# Fitting a nanobody to a DUF4440 domain

A binder at this site had to satisfy two kinds of chemistry at once. The surface mixed aliphatic and aromatic side chains, which favor burial, with polar and charged groups, which are costly to strip of water without a new partner. The target was a DUF4440 domain-containing protein from a Deltaproteobacteria bacterium, and the binder was a nanobody.

Target sequence: MHFRDKNLFVCVSAFAIIFSGCASNEPPDQQSELKTIIAKYNNAIVEAYKNQNFEYLTQVATEEELNKIGIIINSYRQSDQIMEAEIRKIDFREVKIDGDKAVVKTSEDWSYRWLNYKTGQEVEPPQDIHYELLYQVIKKDGKWLVDAVEEIKEGNKS

Starting nanobody: QVQLQESGGGLVQPGGSLRLSCAASGRTSGPNYMSWFRQAPGKEREFVAVAYSSDGGTFYADSVQGRFTVSRDDAKNTVYLQMNSLKPEDTAVYYCAIIVVIRPGVSRLYWGQGTQVTVSA

The two are predicted to dock like this:
């Protein structure tokens, strides 16, 4: 019945042997879209901390994530500190999509330093840091937004 | 795993006062910030106040500045919200929230279950 209605996916017949396993998996462009929003989020987080302004995140994060970041930035402001960060490398390890929710695991290398807000002077030497992270991403109004970023602890294997 | 439980909500007349408490159980490592949010019917959850430490920094939403006081008792792992001069606009479910800073750039947000505050004549 349905074979006759579908273009190439009803395709069962001429190439039935070849097309019999037509995949039901999500298209790769959804995975690419998720990787893109996480890259945009991380660029925005760099700007948000540098400029002490969480508004950089409004197009890439949920309100809950924005509020969390805003509270953290205000802590830095009260301590006269600015975090200046640089992304060295982001490797995408895993992307899982379930409807309007997704989980993305990454392995990331960053460099960061602390500056005094008033003097612009370096407070501590630059440090390299490695993250194993889990991003919780949700789709709202047709857009993927980062809802949470969590550390995958070393003991995660336990 | 951090569990948060709010208490102290209720019905109060305009101009009255309430004190909310939120006890955290479970272990946190590293710095944490204890905060209050609220959600009125049909509105988004909004920030109210945060206590960064028992000794120091606090921050308040403009709508509650001067009327609400946030404090924390680190020995009891508890945050408080003293709400004075309450207005009908303060009617909401109040949520305790804790932000645990794991390392630079990495933090976790935990939510309580909420407690209802109703301000009406």
């Amino acid at each position: 019945m349905h074979f006759r209605d579908k273009n190439l996916f009803v395709c069962v017949s001429a190439f039935a042997i070849i097309f019999s396993g037509c995949a039901s998996n999500e298209p790769p462009d959804q995975q690419s879209e998720l990787k893109t929003i996480i890259a945009k989020y991380n660029n925005a987080i760099v700007e948000a901390y540098k400029n002490q302004n969480f508004e950089y995140l409004t197009q890439v994060a949920t309100e809950e994530e924005l509020n969390k970041i805003g509270i953290i930035i205000n802590s830095y402001r009260q301590s006269d500190q600015i975090m200046e960060a640089e992304i060295r490398k982001i490797d995408f390890r895993e992307v899982k999509i379930d409807g309007d929710k997704a989980v993305v695991k990454t392995s990331e290398d960053w460099s960061y330093r602390w500056l005094n807000y008033k003097t612009g002077q370096e407070v501590e030497p630059p440090q390299d840091i490695h993250y194993e992270l889990l991003y919780q991403v949700i789709k709202k109004d047709g857009k993927w937004l980062v809802d949470a970023v969590e550390e995958i602890k070393e003991g995660n294997k336990s | 795993q951090v569990q948060l439980q709010e208490s102290g909500g209720g019905l109060v007349q305009p101009g009255g006062s309430l004190r909310l408490s939120c006890a955290a159980s479970g272990r946190t490592s590293g710095p944490n910030y204890m905060s209050w949010f609220r959600q009125a019917p049909g509105k988004e959850r909004e920030f109210v106040a945060v206590a960064y430490s028992s000794d120091g920094g606090t921050f308040y939403a403009d709508s509650v500045q001067g009327r609400f006081t946030v404090s924390r008792d680190d020995a009891k792992n508890t945050v408080y919200l003293q709400m004075n001069s309450l207005k009908p606009e303060d009617t909401a479910v109040y949520y305790c929230a804790i932000i645990v800073v794991i390392r630079p750039g990495v933090s976790r947000l935990y939510w309580g279950q909420g407690t209802q505050v109703t301000v009406s004549a």

All structures and binding outcomes here were predictions, with no experimental affinity data behind them. Numbering ran sequentially along each chain rather than by an antibody scheme.

In the starting model, the nanobody's CDR1, CDR2 and framework aromatics gathered around the target helix bearing Ile71, Asn74 and Ser75. CDR3 reached from that helix to the target strands carrying Tyr131, Glu150 and Glu151.

## 1. S35Y+T58L

Versus the starting design, S35Y+T58L was predicted to bind far worse, and the mutant could not be placed reliably on the target. Ser35 in CDR1 had only grazed target Ile71, and a tyrosine may have been too bulky there. Thr58 in CDR2 had hydrogen-bonded to target Gln78 through its backbone, which leucine could in principle also do.

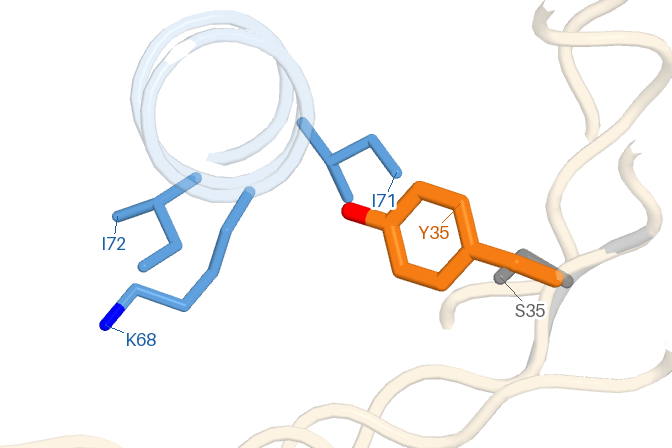
S35Y overlaid on the earlier pose near target Lys68, Ile71 and Ile72, with the old side chain gray, the new one orange and target residues blue. These views use one predicted model apiece and draw its polar contacts as dashes; only those that persist from model to model count as bonds in the text.

## 2. Y52L+R103E

In this model, Y52L+R103E appeared to leave the nanobody much worse at binding, with no dependable pose. Tyr52 in CDR2 had lain against target Ile71, Asn74, Ser75 and Gln78, hydrogen-bonding to Asn74 and the Ile71 backbone. Arg103 in CDR3 had formed a salt bridge with target Glu151. Losing the phenol and reversing the charge were both plausible causes.

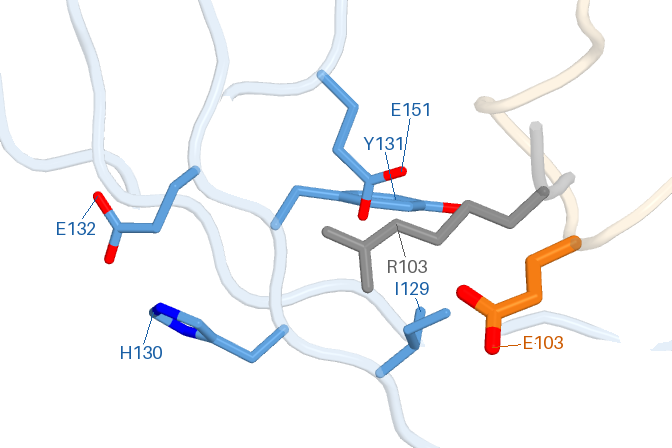
R103E beside target Ile129, Tyr131 and Glu151.

## 3. Y52F+L109E

With Y52F+L109E, predicted affinity fell far below that of the best design so far, and the binding mode became uncertain. Phenylalanine kept the ring of Tyr52 but lacked its hydrogen-bonding hydroxyl. Leu109 in CDR3 had rested against target Glu64 and Lys68, so glutamate could have traded nonpolar contact for repulsion from Glu64.

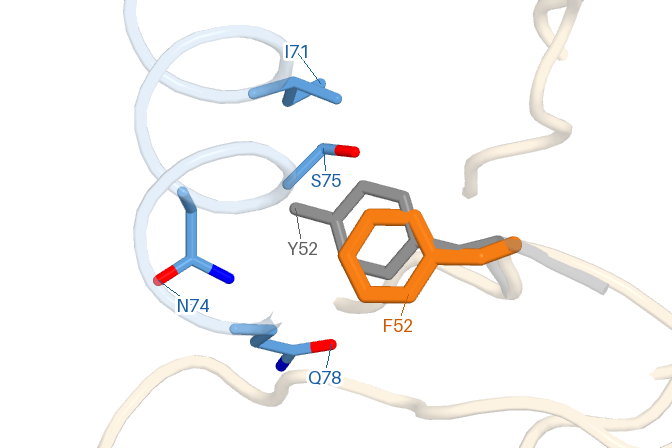
Y52F superimposed on the earlier pose, with target Ile71, Asn74, Ser75 and Gln78.

## 4. I102R+R103E

In terms of predicted binding, I102R+R103E was a large step backward, and no convincing complex emerged. In CDR3, Ile102 had just brushed target Glu151, while Arg103 had paired with it and lain along target Ile129 and Tyr131. An arginine one position earlier apparently could not compensate for an acid at 103.

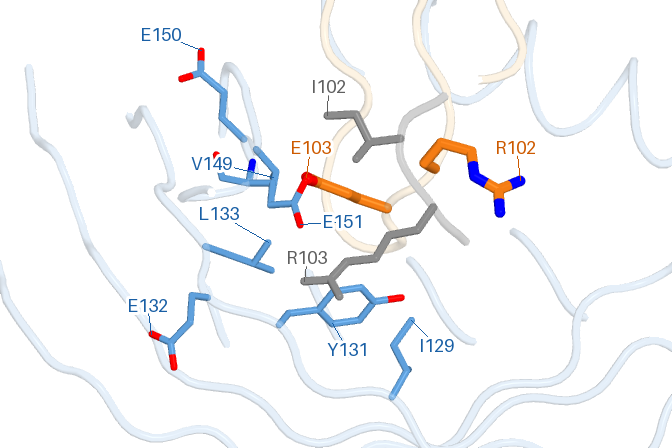
I102R+R103E overlaid on the earlier pose near target Ile129, Tyr131, Glu150 and Glu151.

## 5. Y52L+F59N

Against the best design so far, Y52L+F59N was predicted to bind far worse, without a well-defined pose. Both original CDR2 rings had leaned on target Asn74. Leucine and asparagine offered less surface, so the loop probably lost much of its fit to the helix.

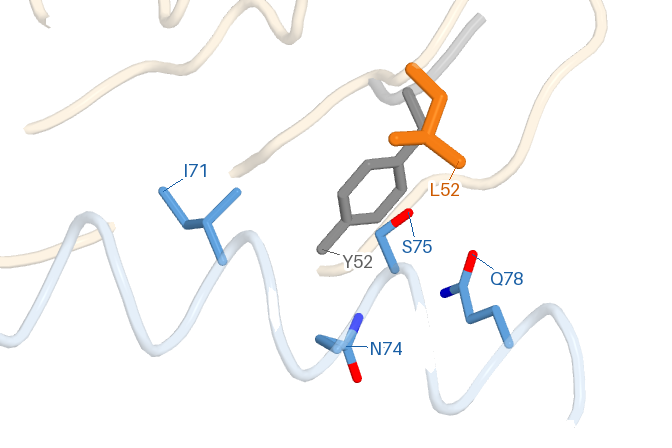
Y52L placed on the earlier pose beside target Ile71, Asn74, Ser75 and Gln78.

## 6. Y52V+I102V

In the model, Y52V+I102V left the nanobody worse at binding, although it still docked. Val52 merely skimmed target Ser75, giving up the tyrosine's packing and hydrogen bonds, while Val102 stayed as marginal to target Glu151 as isoleucine had been. Binder Val50 gained contact with target Ile71, but binder Thr58 lost its bond to target Gln78 and binder Leu109 left target Lys68.

Position 52 looked the likelier cause. Still, a pose survived without the tyrosine, suggesting that the partner substitutions contributed to the earlier, larger losses.

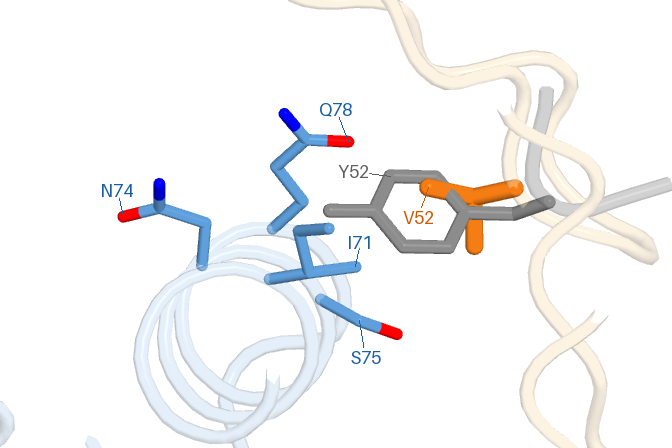
Y52V with target Ile71, Asn74, Ser75 and Gln78.

## 7. F59H+R103M

For F59H+R103M, computed affinity was far lower than for the best design so far, and the pose was unresolved. Methionine could mimic the aliphatic stem of Arg103 but not its salt bridge to target Glu151. Histidine put a smaller, more polar ring where Phe59 had met target Asn74. Either could have mattered.

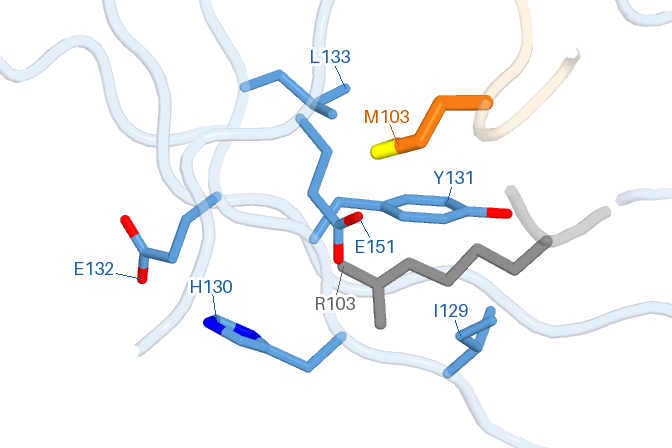
R103M overlaid on the earlier pose near target Ile129, Tyr131 and Glu151.

## 8. T58A+I99V

As modelled, T58A+I99V was a major setback for binding and gave no trustworthy pose. Ile99 in CDR3 had nestled against target Lys68, Ile71 and Ile72, and valine may have underfilled that space. Alanine retained the backbone through which Thr58 had bonded to target Gln78. The old contacts did not readily explain so large a loss.

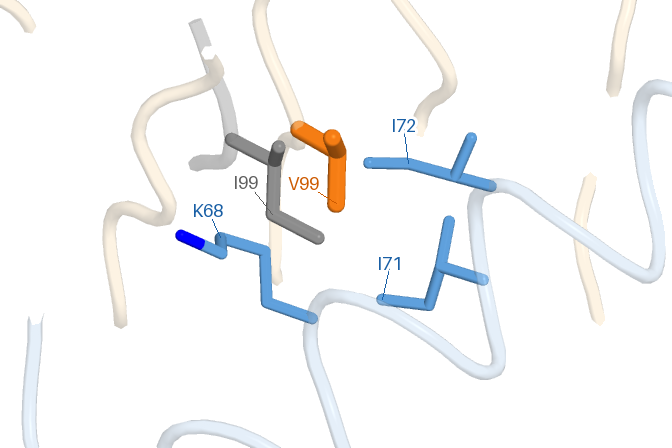
I99V beside target Lys68, Ile71 and Ile72.

## 9. Y33L+P104S

Versus the best design so far, Y33L+P104S was expected to bind far worse, and its placement was unreliable. Tyr33 in CDR1 had covered target Ile71 and Ile72 and hydrogen-bonded to Ser75, a bond leucine's side chain could not make. Pro104 had sat against target Tyr112, with its backbone bonded to target Tyr131. Serine may have loosened that stretch of CDR3.

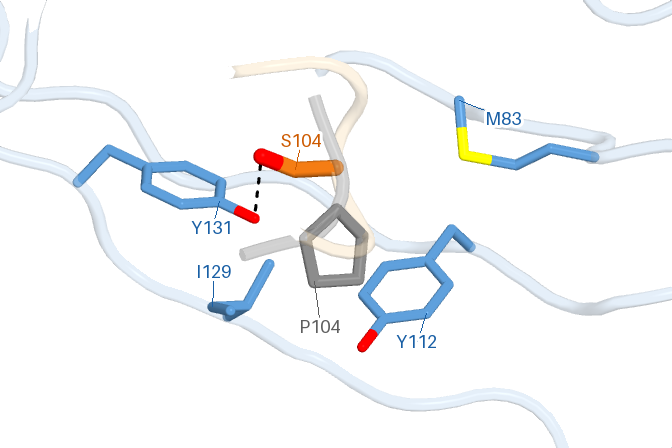
P104S among target Met83, Tyr112, Ile129 and Tyr131.

## 10. I99F+R108D

In this model, I99F+R108D appeared to weaken binding severely, leaving no credible pose. Phenylalanine may have crowded the target helix around Ile71 and Ile72, where Ile99 had fitted. Further along CDR3, Arg108 had formed a salt bridge with target Glu150, and aspartate would have brought like charges together.

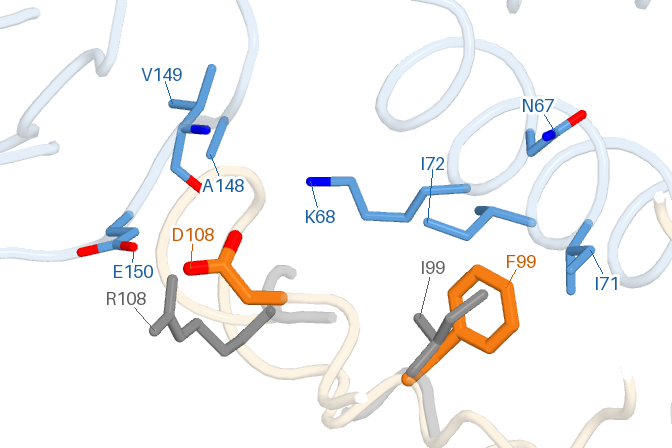
I99F+R108D superimposed on the earlier pose near target Lys68, Ile71, Ile72 and Glu150.

## 11. G57R+S107H

With G57R+S107H, predicted affinity dropped far below that of the best design so far, and no orientation was convincing. Gly57 in CDR2 had lain at the fringe of target Gln78, and Ser107 in CDR3 had hydrogen-bonded to target Lys68. Both replacements were much larger, so crowding or a distorted loop was plausible.

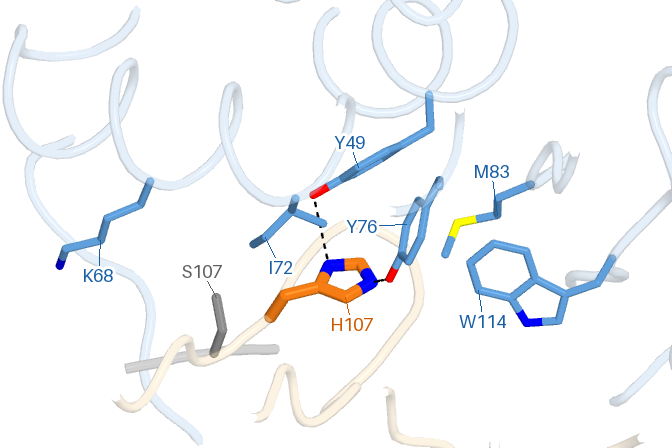
S107H near target Tyr49, Lys68, Ile72 and Tyr76.

## 12. Y33S+I102A

For predicted binding, Y33S+I102A was a long step backward, with the pose left in doubt. Serine kept a hydroxyl but probably lacked the reach to meet target Ser75 or cover Ile71 and Ile72 as Tyr33 had. Ile102 had hardly engaged the target, which made position 33 the stronger suspect, though it was not tested alone.

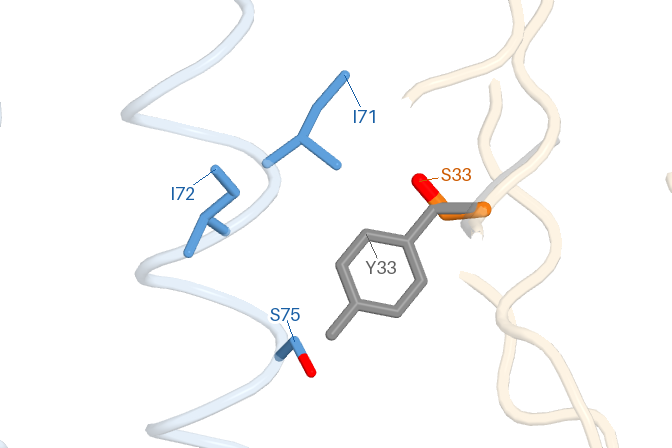
Y33S overlaid on the earlier pose with target Ile71, Ile72 and Ser75.

## 13. R108Y+L109M

Compared with the best design so far, still the starting nanobody, R108Y+L109M was predicted to bind better. Tyr108 gave up the salt bridge to target Glu150, instead lying against that residue and hydrogen-bonding to the backbone of target Glu151. Met109 kept leucine's contact with target Lys68 but not Glu64, and binder Val101 newly met target Ile72.

A positive charge at 108 was evidently dispensable, perhaps because packing and a backbone bond could replace it. Both substitutions were carried forward.

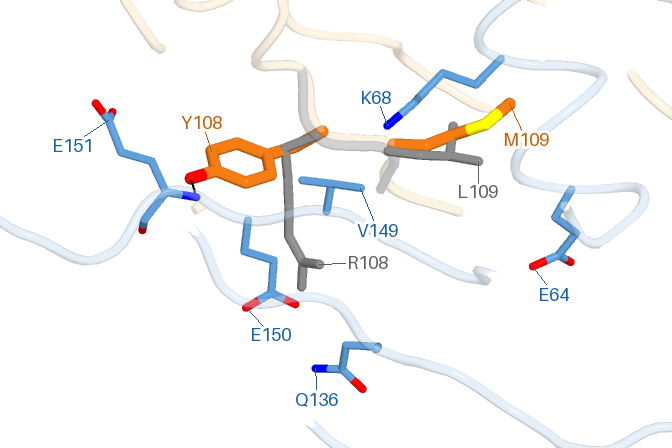
R108Y+L109M with target Glu64, Lys68, Glu150 and Glu151.

## 14. P31D+G105F

In the model, P31D+G105F left the nanobody far better at binding. Gly105 in CDR3 had scarcely reached target Tyr131, whereas Phe105 settled among target Ile45, Tyr49, Met83, Ala85 and Trp110. Binder Pro104 added packing against target Met83 and Ile129, and binder Arg103 against target Glu151.

Position 31 in CDR1 made no persistent contact before or after. Filling a hydrophobic pocket was therefore the likeliest explanation, although the substitutions were never separated. This mutant became the best design so far.

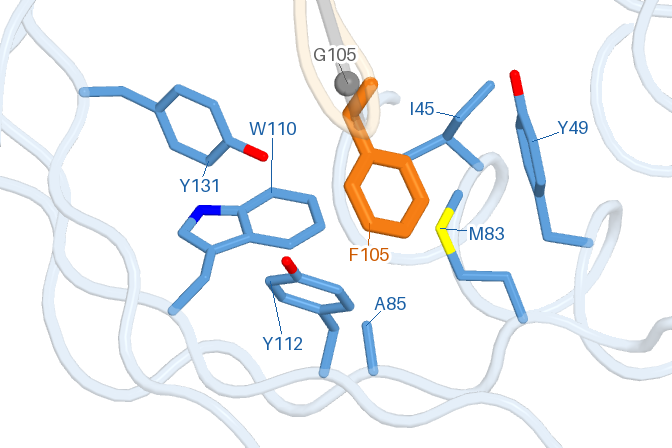
G105F among target Ile45, Tyr49, Met83, Ala85 and Trp110.

## 15. R103E+Y108F

With R103E+Y108F, computed affinity was lowered relative to the best design so far. Glu103 lost arginine's salt bridge to target Glu151 and its bond to the target His130 backbone, and only brushed Ile129 and Tyr131. Phe108 still lay on target Glu150 but, lacking a hydroxyl, no longer bonded to the Glu151 backbone.

Hydrogen bonds from binder Tyr52 to target Asn74 and from binder Pro104 to target Tyr131 also disappeared. Unlike the earlier R103E mutants, this one retained a pose, possibly helped by Phe105.

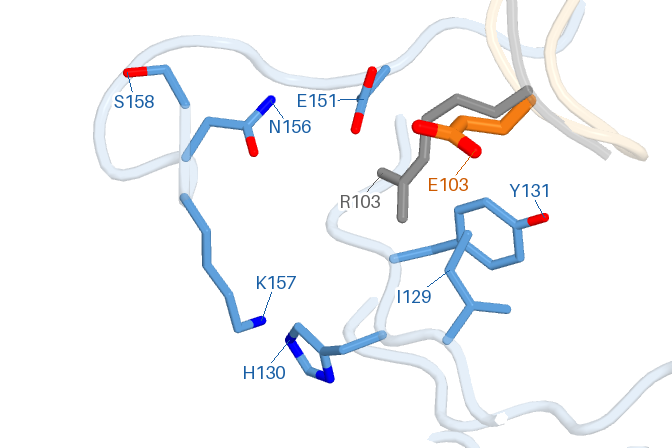
R103E near target Ile129, His130, Tyr131 and Glu151.

## 16. R103H+F105W

In terms of predicted binding, R103H+F105W was a step backward from the best design so far. His103 kept contact with target Ile129 and Tyr131 but lost the links to His130 and Glu151. Trp105 still met target Met83, Ala85 and Trp110, but exchanged Ile45 and Tyr49 for Tyr112, Ile129 and Tyr131, suggesting that the larger ring sat differently in the pocket. Binder Tyr33 also slipped off target Ile71, and binder Pro104 off target Ile129.

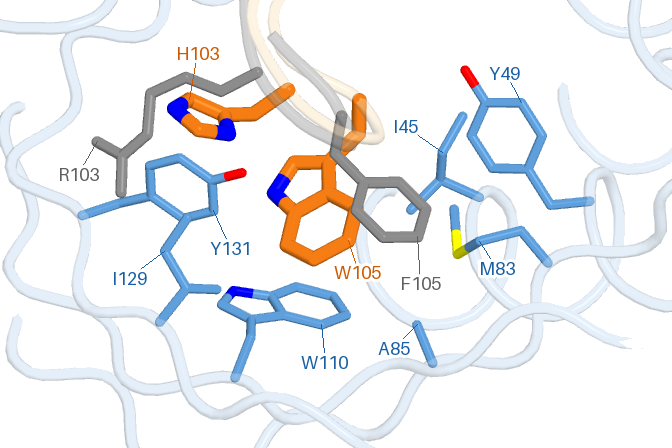
R103H+F105W with target Ile45, Tyr49, Met83, Trp110, Ile129 and Tyr131.

## 17. V100I+I102T

Versus the best design so far, V100I+I102T was predicted to bind better, and both CDR3 substitutions were kept. Position 100 made no lasting target contact in either form. Thr102 lost isoleucine's faint touch on target Glu151, and binder Arg103 stopped packing against target Tyr131. The contacts did not explain the gain, though an effect on loop shape was possible.

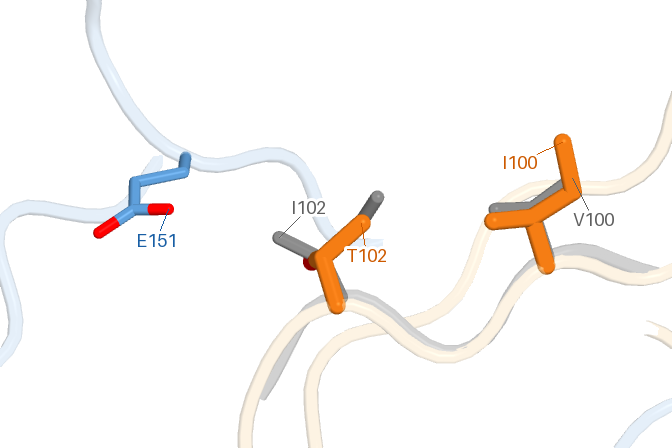
V100I+I102T beside target Glu151.

## What the predictions favored

The best design overall carried P31D+V100I+I102T+G105F+R108Y+L109M. It was predicted to bind far better than the starting nanobody, with a confidently modelled interface.

Final nanobody: QVQLQESGGGLVQPGGSLRLSCAASGRTSGDNYMSWFRQAPGKEREFVAVAYSSDGGTFYADSVQGRFTVSRDDAKNTVYLQMNSLKPEDTAVYYCAIIIVTRPFVSYMYWGQGTQVTVSA

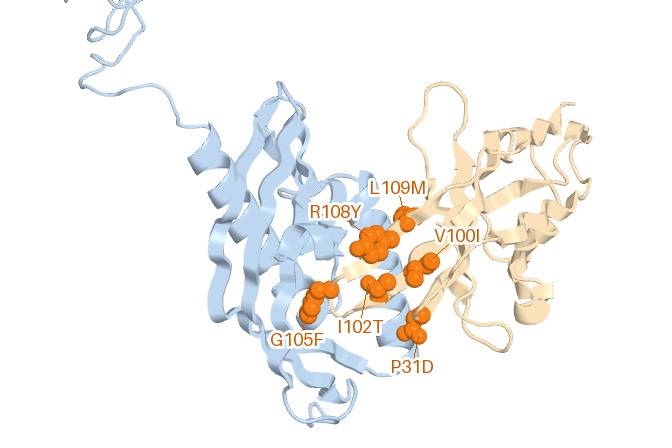
The final complex, with the target pale blue, the binder pale orange and side chains differing from the start shown as orange spheres.

Because substitutions came in pairs, individual preferences remained inferences. Along the target helix around Ile71, the predictions favored keeping binder Tyr33 and Tyr52, which combined packing with hydrogen bonds, supported by Phe59 and the aliphatic Ile99. Framework Phe37, Phe47 and Trp111 also contacted this helix but were never varied. Near target Lys68, the favored binder residues were a small polar Ser107 and a nonpolar Met109.

The largest predicted gain came with binder Phe105 in the pocket lined by target Tyr49, Met83, Ala85 and Trp110, next to binder Pro104. The target's acidic strand was best served by binder Arg103 pairing with Glu151, and by binder Tyr108 lying on Glu150 while bonding to the Glu151 backbone.

The predictions argued against acids at binder positions 103, 108 and 109, smaller side chains at 33, 52 and 59, resizing Ile99, added bulk at 35, 57 and 107, and enlarging Phe105 to tryptophan.